Client: My target is bacterial adenylosuccinate synthetase: MGEGPFPTEIKDSLGEKIREKGGEYGATTGRPRRCGWLDMVALRYAARINGFSGIVLTKLDILDDLDKIKICTAYRFEGKLYEEFPKELSILEKCEPVYEEVRGWKENTSGIKSFEKLPSAAQAYIKEIERMLNVKVRIISSGQKRDELIMRGEIF

My starting nanobody is: QVQLQESGGGLVQAGGSLRLSCAASGRTSDINAMGWFRQAPGKEREFVAAILSAGGITKYVDSVKGRFTISRDNSKNTVYLEMNSLKPEDTAVYYCGANDLQLFILGSQLSYGYWGQGTQVTVSS

Modelled complex:
């Protein structure tokens, strides 16, 4: 999400490193951009509304140096677990994310153009996203060049 | 961090054409997709067209396929919507949206965190 509540935002030194890697795609002219772990609560809601449209995963390579990757599967607020996207802004502003961890790959994925050539842990990460959403990840981008895409069938 | 400015709306006769523009400024390197949405009076905002920054892949709602074309001029950080064979049902406020998420659904309104102010398109019979 752009501005506003960002429950899975990474604000520590790890977040700073991920933001710096992402910035290699273009000129930096201001405040550091916000980054965060994958928010499955928000994405499940978006997938439901759009009738199982295909999912796009961009900039996979910003995760290449991580040992572990987190996926937010729920929000916790005042002792209650929210697996569905809440309507109240106050919950989003004050909730704590609940994470599942998956293994990182610690390999360079830039320029890989087929799913089967991705590191096995990267394949597993993507398959876990697909399992949680029951929707296929149709386009994967890794690296800076426009033609560095993995296509997994028709989007539209 | 990202500002969007739409232009190109107006009044046009049915069958006519318009070209909408959306200029992005600020941290435009963060943008992973841009899209057009529209909202007619009394209706929910609906997806029209989107374009992915990587690879230039496009998506359209079925009702505009063959009539509308989304394109991008990377040198100007500008996305265009060429609208041909316009119909009265195309009348709406058209909004430009931008997305900086790593994982998203290209045609989902919820994937877009930055929005322009909107530009009115009115198609008369």
């Amino acid at each position: 999400m752009g501005e506003g509540p960002f429950p899975t935002e990474i604000k520590d030194s790890l977040g700073e490193k991920i933001r710096e890697k992402g910035g290699e795609y273009g000129a930096t002219t201001g405040r550091p951009r916000r980054c965060g772990w994958l928010d499955m609560v928000a994405l499940r809601y978006a997938a439901r509304i759009n009738g199982f449209s295909g999912i796009v995963l961009t900039k996979l390579d910003i995760l290449d140096d991580l040992d572990k990757i987190k996926i937010c599967t729920a929000y916790r607020f005042e002792g209650k677990l929210y697996e569905e996207f809440p309507k109240e802004l106050s919950i989003l502003e004050k909730c704590e994310p609940v994470y599942e961890e998956v293994r990182g790959w610690k390999e360079n994925t830039s320029g890989i153009k087929s799913f089967e050539k991705l590191p096995s842990a990267a394949q597993a990460y993507i398959k876990e996203i697909e399992r949680m959403l029951n929707v296929k990840v149709r386009i994967i981008s890794s690296g800076q060049k426009r033609d560095e895409l993995i296509m997994r069938g028709e989007i539209f | 961090q990202v500002q969007l400015q739409e232009s190109g709306g107006g009044l046009v006769q049915a069958g006519g054409s318009l070209r909408l523009s959306c200029a992005a400024s600020g941290r435009t390197s963060d943008i992973n997709a841009m899209g057009w949405f529209r909202q007619a009076p009394g209706k929910e905002r609906e997806f029209v067209a989107a374009i992915l920054s990587a690879g230039g892949i496009t998506k359209y709602v079925d009702s505009v396929k063959g009539r509308f074309t989304i394109s991008r001029d990377n040198s100007k950080n500008t996305v265009y919507l060429e609208m041909n064979s316009l119909k009265p049902e195309d009348t709406a406020v058209y909004y430009c949206g931008a997305n900086d998420l790593q994982l998203f659904i290209l045609g989902s309104q919820l994937s877009y965190g930055y929005w322009g102010q909107g530009t009115q398109v009115t198609v008369s019979s």

How does it sit, numbering each chain sequentially?

Consultant: Every structure and outcome here is a computed prediction, not a laboratory finding. CDR3 pairs its backbone with target Val56 and Thr58, while its Leu103 and Ile105 meet hydrophobic side chains around target Leu43. CDR1 reaches target Arg33, and CDR2 covers target Ile139 and Leu149.

Client: Binder Leu103 contacts target Leu38, Leu43, Ile55, Leu57 and Ile129; Leu110 touches target Tyr45, Ala46 and Ile49. Is this binder improved by L103T/L110A?

Consultant: The predictions say so, making this the running best. Thr103 keeps only Leu38, and Ala110 loses Ile49. However, binder Ile105 gains target Ile55, and Gly107 replaces Ser108 in hydrogen bonding to target Asn50. Smaller side chains may let the loop settle differently.

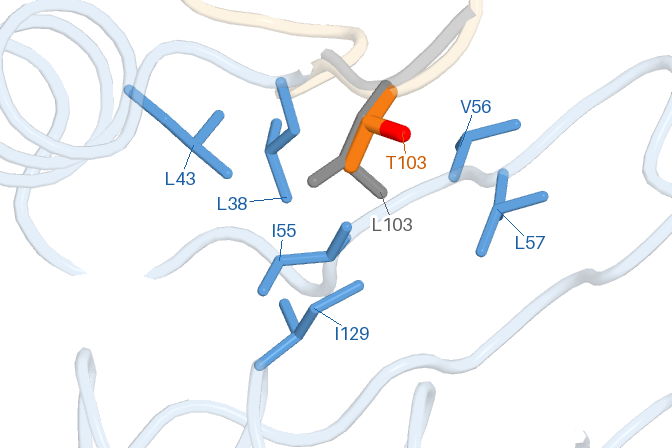
L103T near target Leu38, Leu43 and Leu57, with the old side chain gray, the new orange and the target blue. Throughout, dashed lines are the polar contacts of just the one model drawn; the text follows the consensus of the predictions, so the two can differ.

Client: Binder Leu106 grazes target Gly54 and Val56. Is L106P an upgrade over the running best?

Consultant: No, it's a large predicted downgrade. Proline contacts target Val56 and Phe156, while binder Leu52 loses target Ile139. Its rigid ring may fit poorly in this setting.

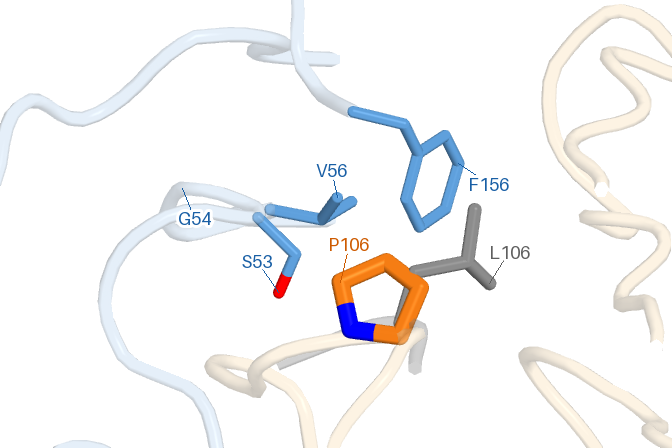
L106P beside target Val56 and Phe156.

Client: Binder Ala54 skims target Ser141, Arg146 and Leu149; Ala110 touches target Tyr45 and Ala46. Does A54F/A110N gain or lose affinity?

Consultant: Neither; predicted affinity is conserved. Phe54 rests against Arg146 and Asn110 keeps alanine's partners, suggesting both sites have spare room.

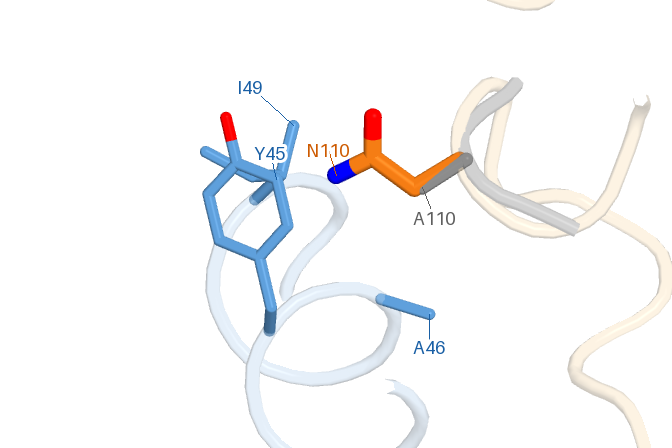
A110N beside target Tyr45 and Ala46.

Client: Binder Thr28 brushes the target's own Thr28, and Asn32 hydrogen bonds to target Thr58 and Lys59. With T28L/N32Y, would binding suffer?

Consultant: Yes, predicted binding suffers. Leu28 skims target Arg146, and Tyr32 lies against Thr58, Lys59 and Arg146 without asparagine's hydrogen bonds. Their loss may outweigh CDR1's new polar contacts.

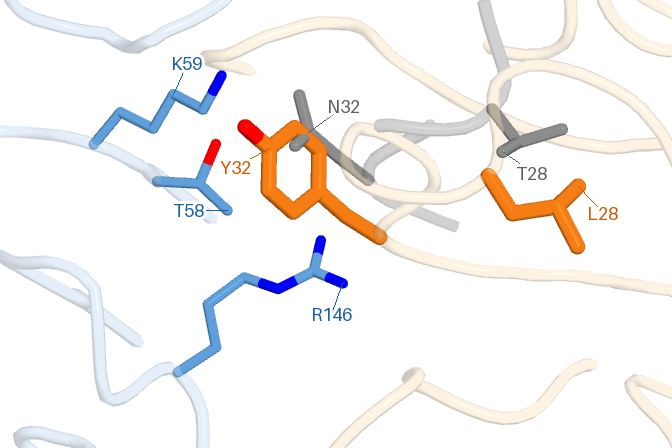
T28L/N32Y near target Thr58, Lys59 and Arg146.

Client: Binder Ser53 and Ser111 lightly touch target Arg146 and Ala46, respectively. Tell me whether S53H/S111R gains or loses affinity.

Consultant: Neither, in the predictions. His53 stays peripheral, and Arg111 lies against target Leu43 and Ala46 without evident benefit.

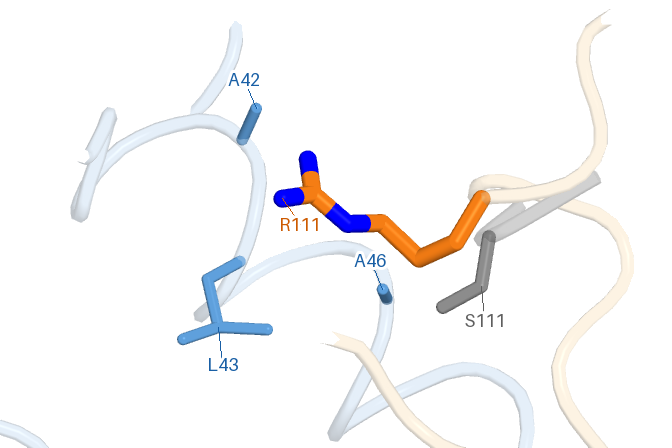
S111R beside target Leu43 and Ala46.

Client: Binder Ile105 nestles among target Leu43, Ala46, Ala47, Ser53 and Ile55; Ser108 hydrogen bonds to the target's Ala46 backbone. Does I105A/S108R improve things?

Consultant: It appears not; predicted binding worsens greatly, and no reliable placement emerges. Alanine could leave a hydrophobic cavity, or arginine could crowd the target's helix.

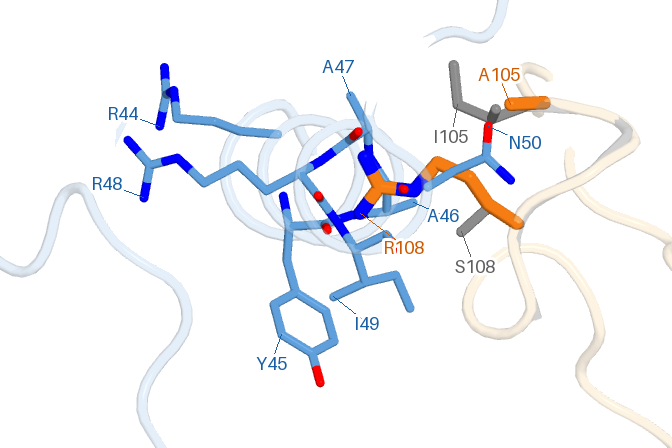
I105A/S108R overlaid on the earlier pose, near target Ala46, Ala47 and Asn50.

Client: Binder Leu106 still only grazes target Gly54 and Val56. Is L106M an upgrade?

Consultant: Yes, a predicted upgrade, and the new running best. Methionine makes fuller contact with Val56, perhaps because its unbranched chain adapts to that surface.

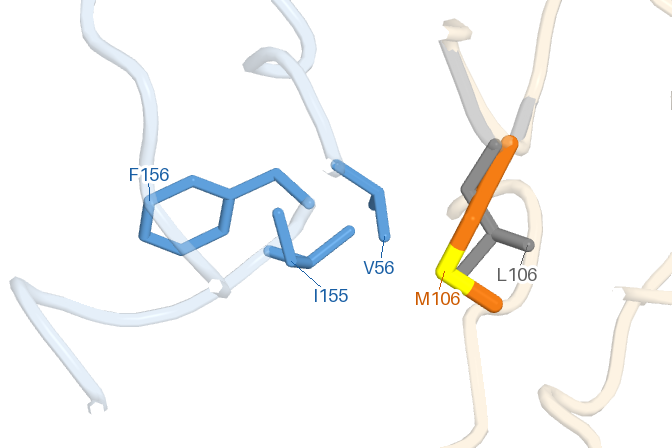
L106M near target Val56 and Phe156.

Client: Binder Gly26 skirts target Thr28. Does G26E gain or lose affinity?

Consultant: Neither; computed affinity is conserved. Glutamate forms a salt bridge with target Arg33, but binder Asp30 loses its own, so the exchange probably cancels out.

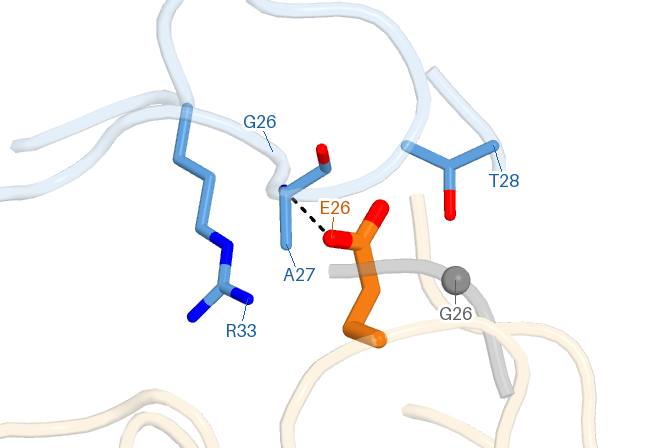
G26E near target Ala27 and Arg33.

Client: Binder Leu52 contacts target Val56 and Ile139, and Met106 shares Val56. Would binding suffer with L52I/M106P?

Consultant: No, predicted binding actually improves, and this becomes the running best. Both residues contact Val56, Ile52 gives up Ile139, and binder Ile105 and Gly107 gain target Gly54 and Ser53, respectively. Proline fared badly alongside Leu52, so its value may depend on Ile52, though the contacts don't establish why.

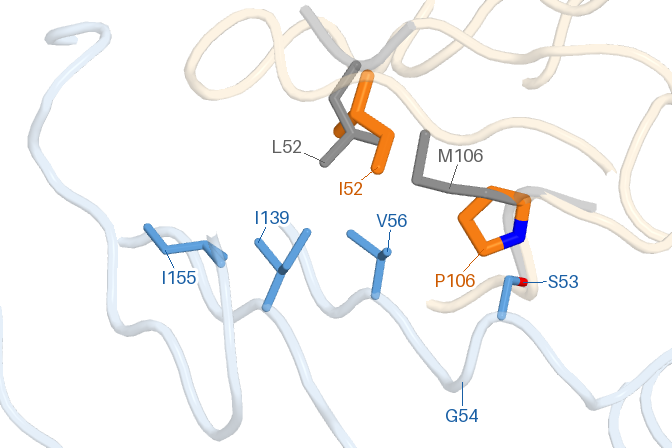
L52I/M106P around target Val56 and Ile139.

Client: Binder Ser111 has only glancing contact with target Ala46. Tell me how S111N affects affinity.

Consultant: Predicted affinity falls sharply, leaving no dependable pose. The contacts don't explain this, and size alone seems insufficient, since arginine was tolerated in an earlier mutant.

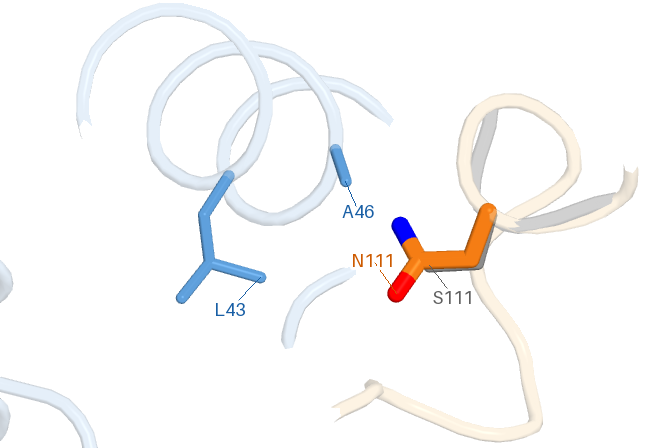
S111N overlaid on the earlier pose, near target Leu43 and Ala46.

Client: Binder Ile105 sits among target Leu43, Ala46, Ala47, Gly51, Gly54 and Ile55; Gly107's backbone hydrogen bonds to target Asn50 and Ser53. Does I105L/G107A improve the binder?

Consultant: It appears not; modelled binding is far worse. Leu105 loses Gly54, and Ala107 touches Asn50 but lacks both hydrogen bonds. The turn may need glycine's flexibility, though leucine's shape could also be responsible.

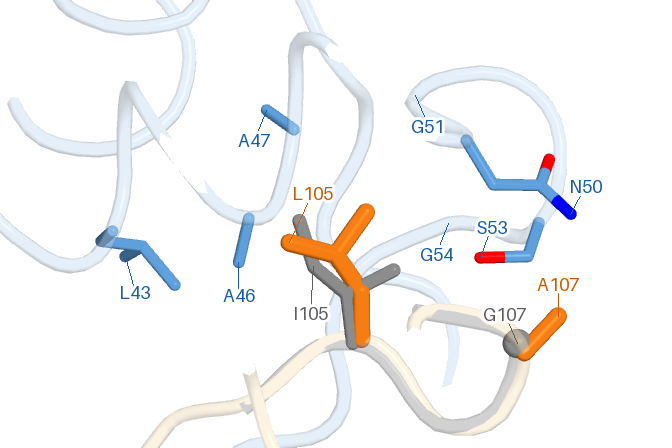
I105L/G107A near target Ala46, Asn50 and Gly54.

Client: Binder Gly56 just reaches target Arg146, and Gln109 grazes target Ile49. Is G56W/Q109T an upgrade?

Consultant: No, it's a steep predicted downgrade, with no convincing arrangement. Tryptophan might distort CDR2, or branched threonine might disturb CDR3.

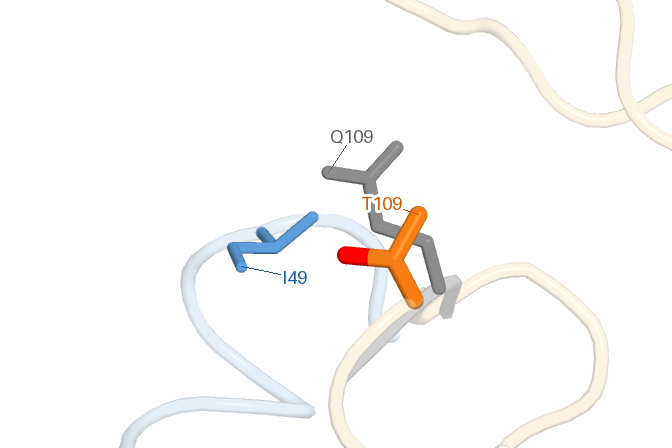
Q109T overlaid on the earlier pose, beside target Ile49.

Client: Binder Arg27 lies against target Gly26 and Arg33 and hydrogen bonds to the target's Arg31 backbone. Does R27N gain or lose affinity?

Consultant: Neither; expected affinity is conserved. Asparagine merely brushes target Thr29 and Arg31, suggesting arginine's contacts contribute little overall.

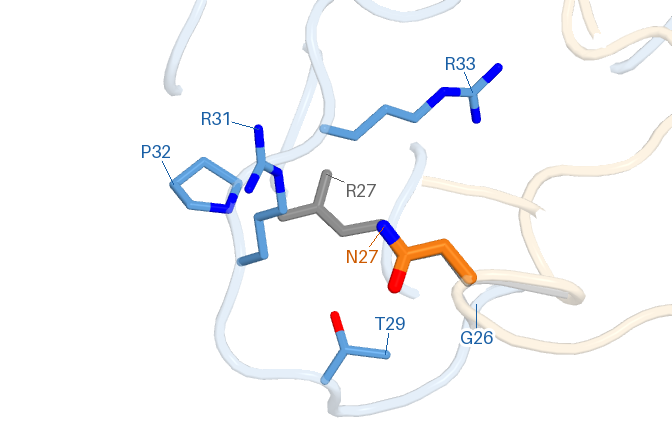
R27N near target Thr29, Arg31 and Arg33.

Client: Binder Ile57 covers target Ile139 and Leu149, and Thr103 touches target Leu38. Would binding suffer with I57V/T103L?

Consultant: Yes, it is predicted to suffer. The shorter Val57 loses Leu149, while Leu103 regains its original hydrophobic partners. Either replacement could be responsible, but those extra contacts don't ensure a better fit.

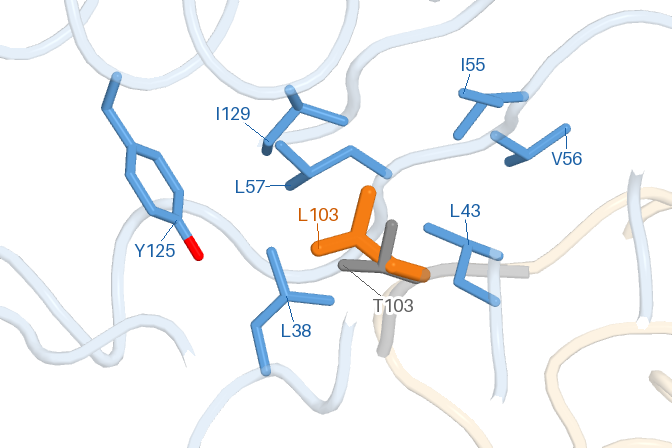
T103L among target Leu38, Leu43, Ile55, Leu57 and Ile129.

Client: Binder Ser29 skims target Lys59. Tell me whether S29T gains or loses affinity.

Consultant: Neither; computed affinity is unchanged. Threonine only brushes target Ala27 and Lys59, so its extra methyl probably buries little.

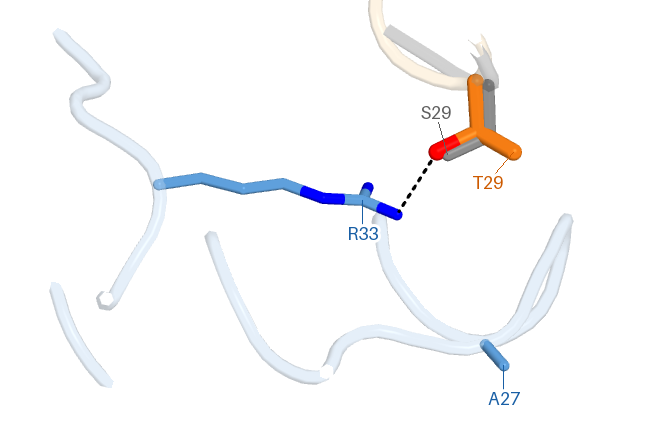
S29T near target Ala27 and Arg33.

Client: Which design is best overall?

Consultant: The one carrying L52I/L103T/L106P/L110A, with a confidently modelled interface and far better predicted binding than the start: QVQLQESGGGLVQAGGSLRLSCAASGRTSDINAMGWFRQAPGKEREFVAAIISAGGITKYVDSVKGRFTISRDNSKNTVYLEMNSLKPEDTAVYYCGANDLQTFIPGSQASYGYWGQGTQVTVSS

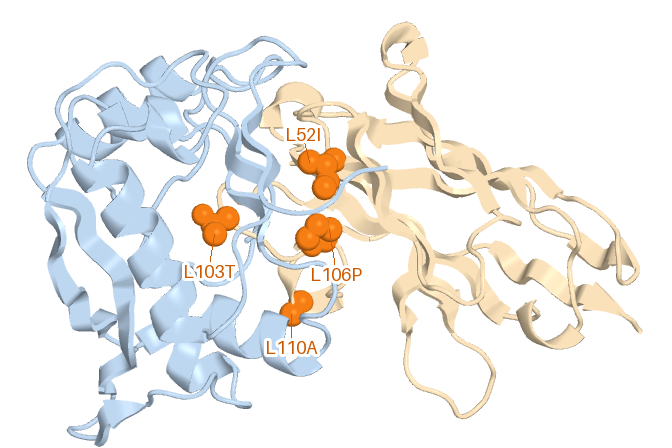
The final complex, with the target pale blue, the binder pale orange and side chains differing from the start as orange spheres.

Client: What does this target want from a binder?

Consultant: The predictions favor a CDR3 whose Gln102 and Phe104 pair backbones with target Thr58 and Val56. Binder Ile105 supplies a branched hydrophobic side chain to the pocket by target Leu43 and Ala46, while small Gly107 and Ser108 hydrogen bond nearby. In CDR2, Ile57 covers target Ile139 and Leu149.

They also favor compact binder residues at 103 and 110 in combination, and Pro106 together with Ile52 against target Val56. CDR1 tolerates replacements at 26, 27 and 29. They argue against asparagine at 111, proline at 106 with Leu52, and mutants that disturb 105 with 107 or 108. Bulky residues at 32 or 56 and valine at 57 are also suspect, although each appears only in a paired replacement.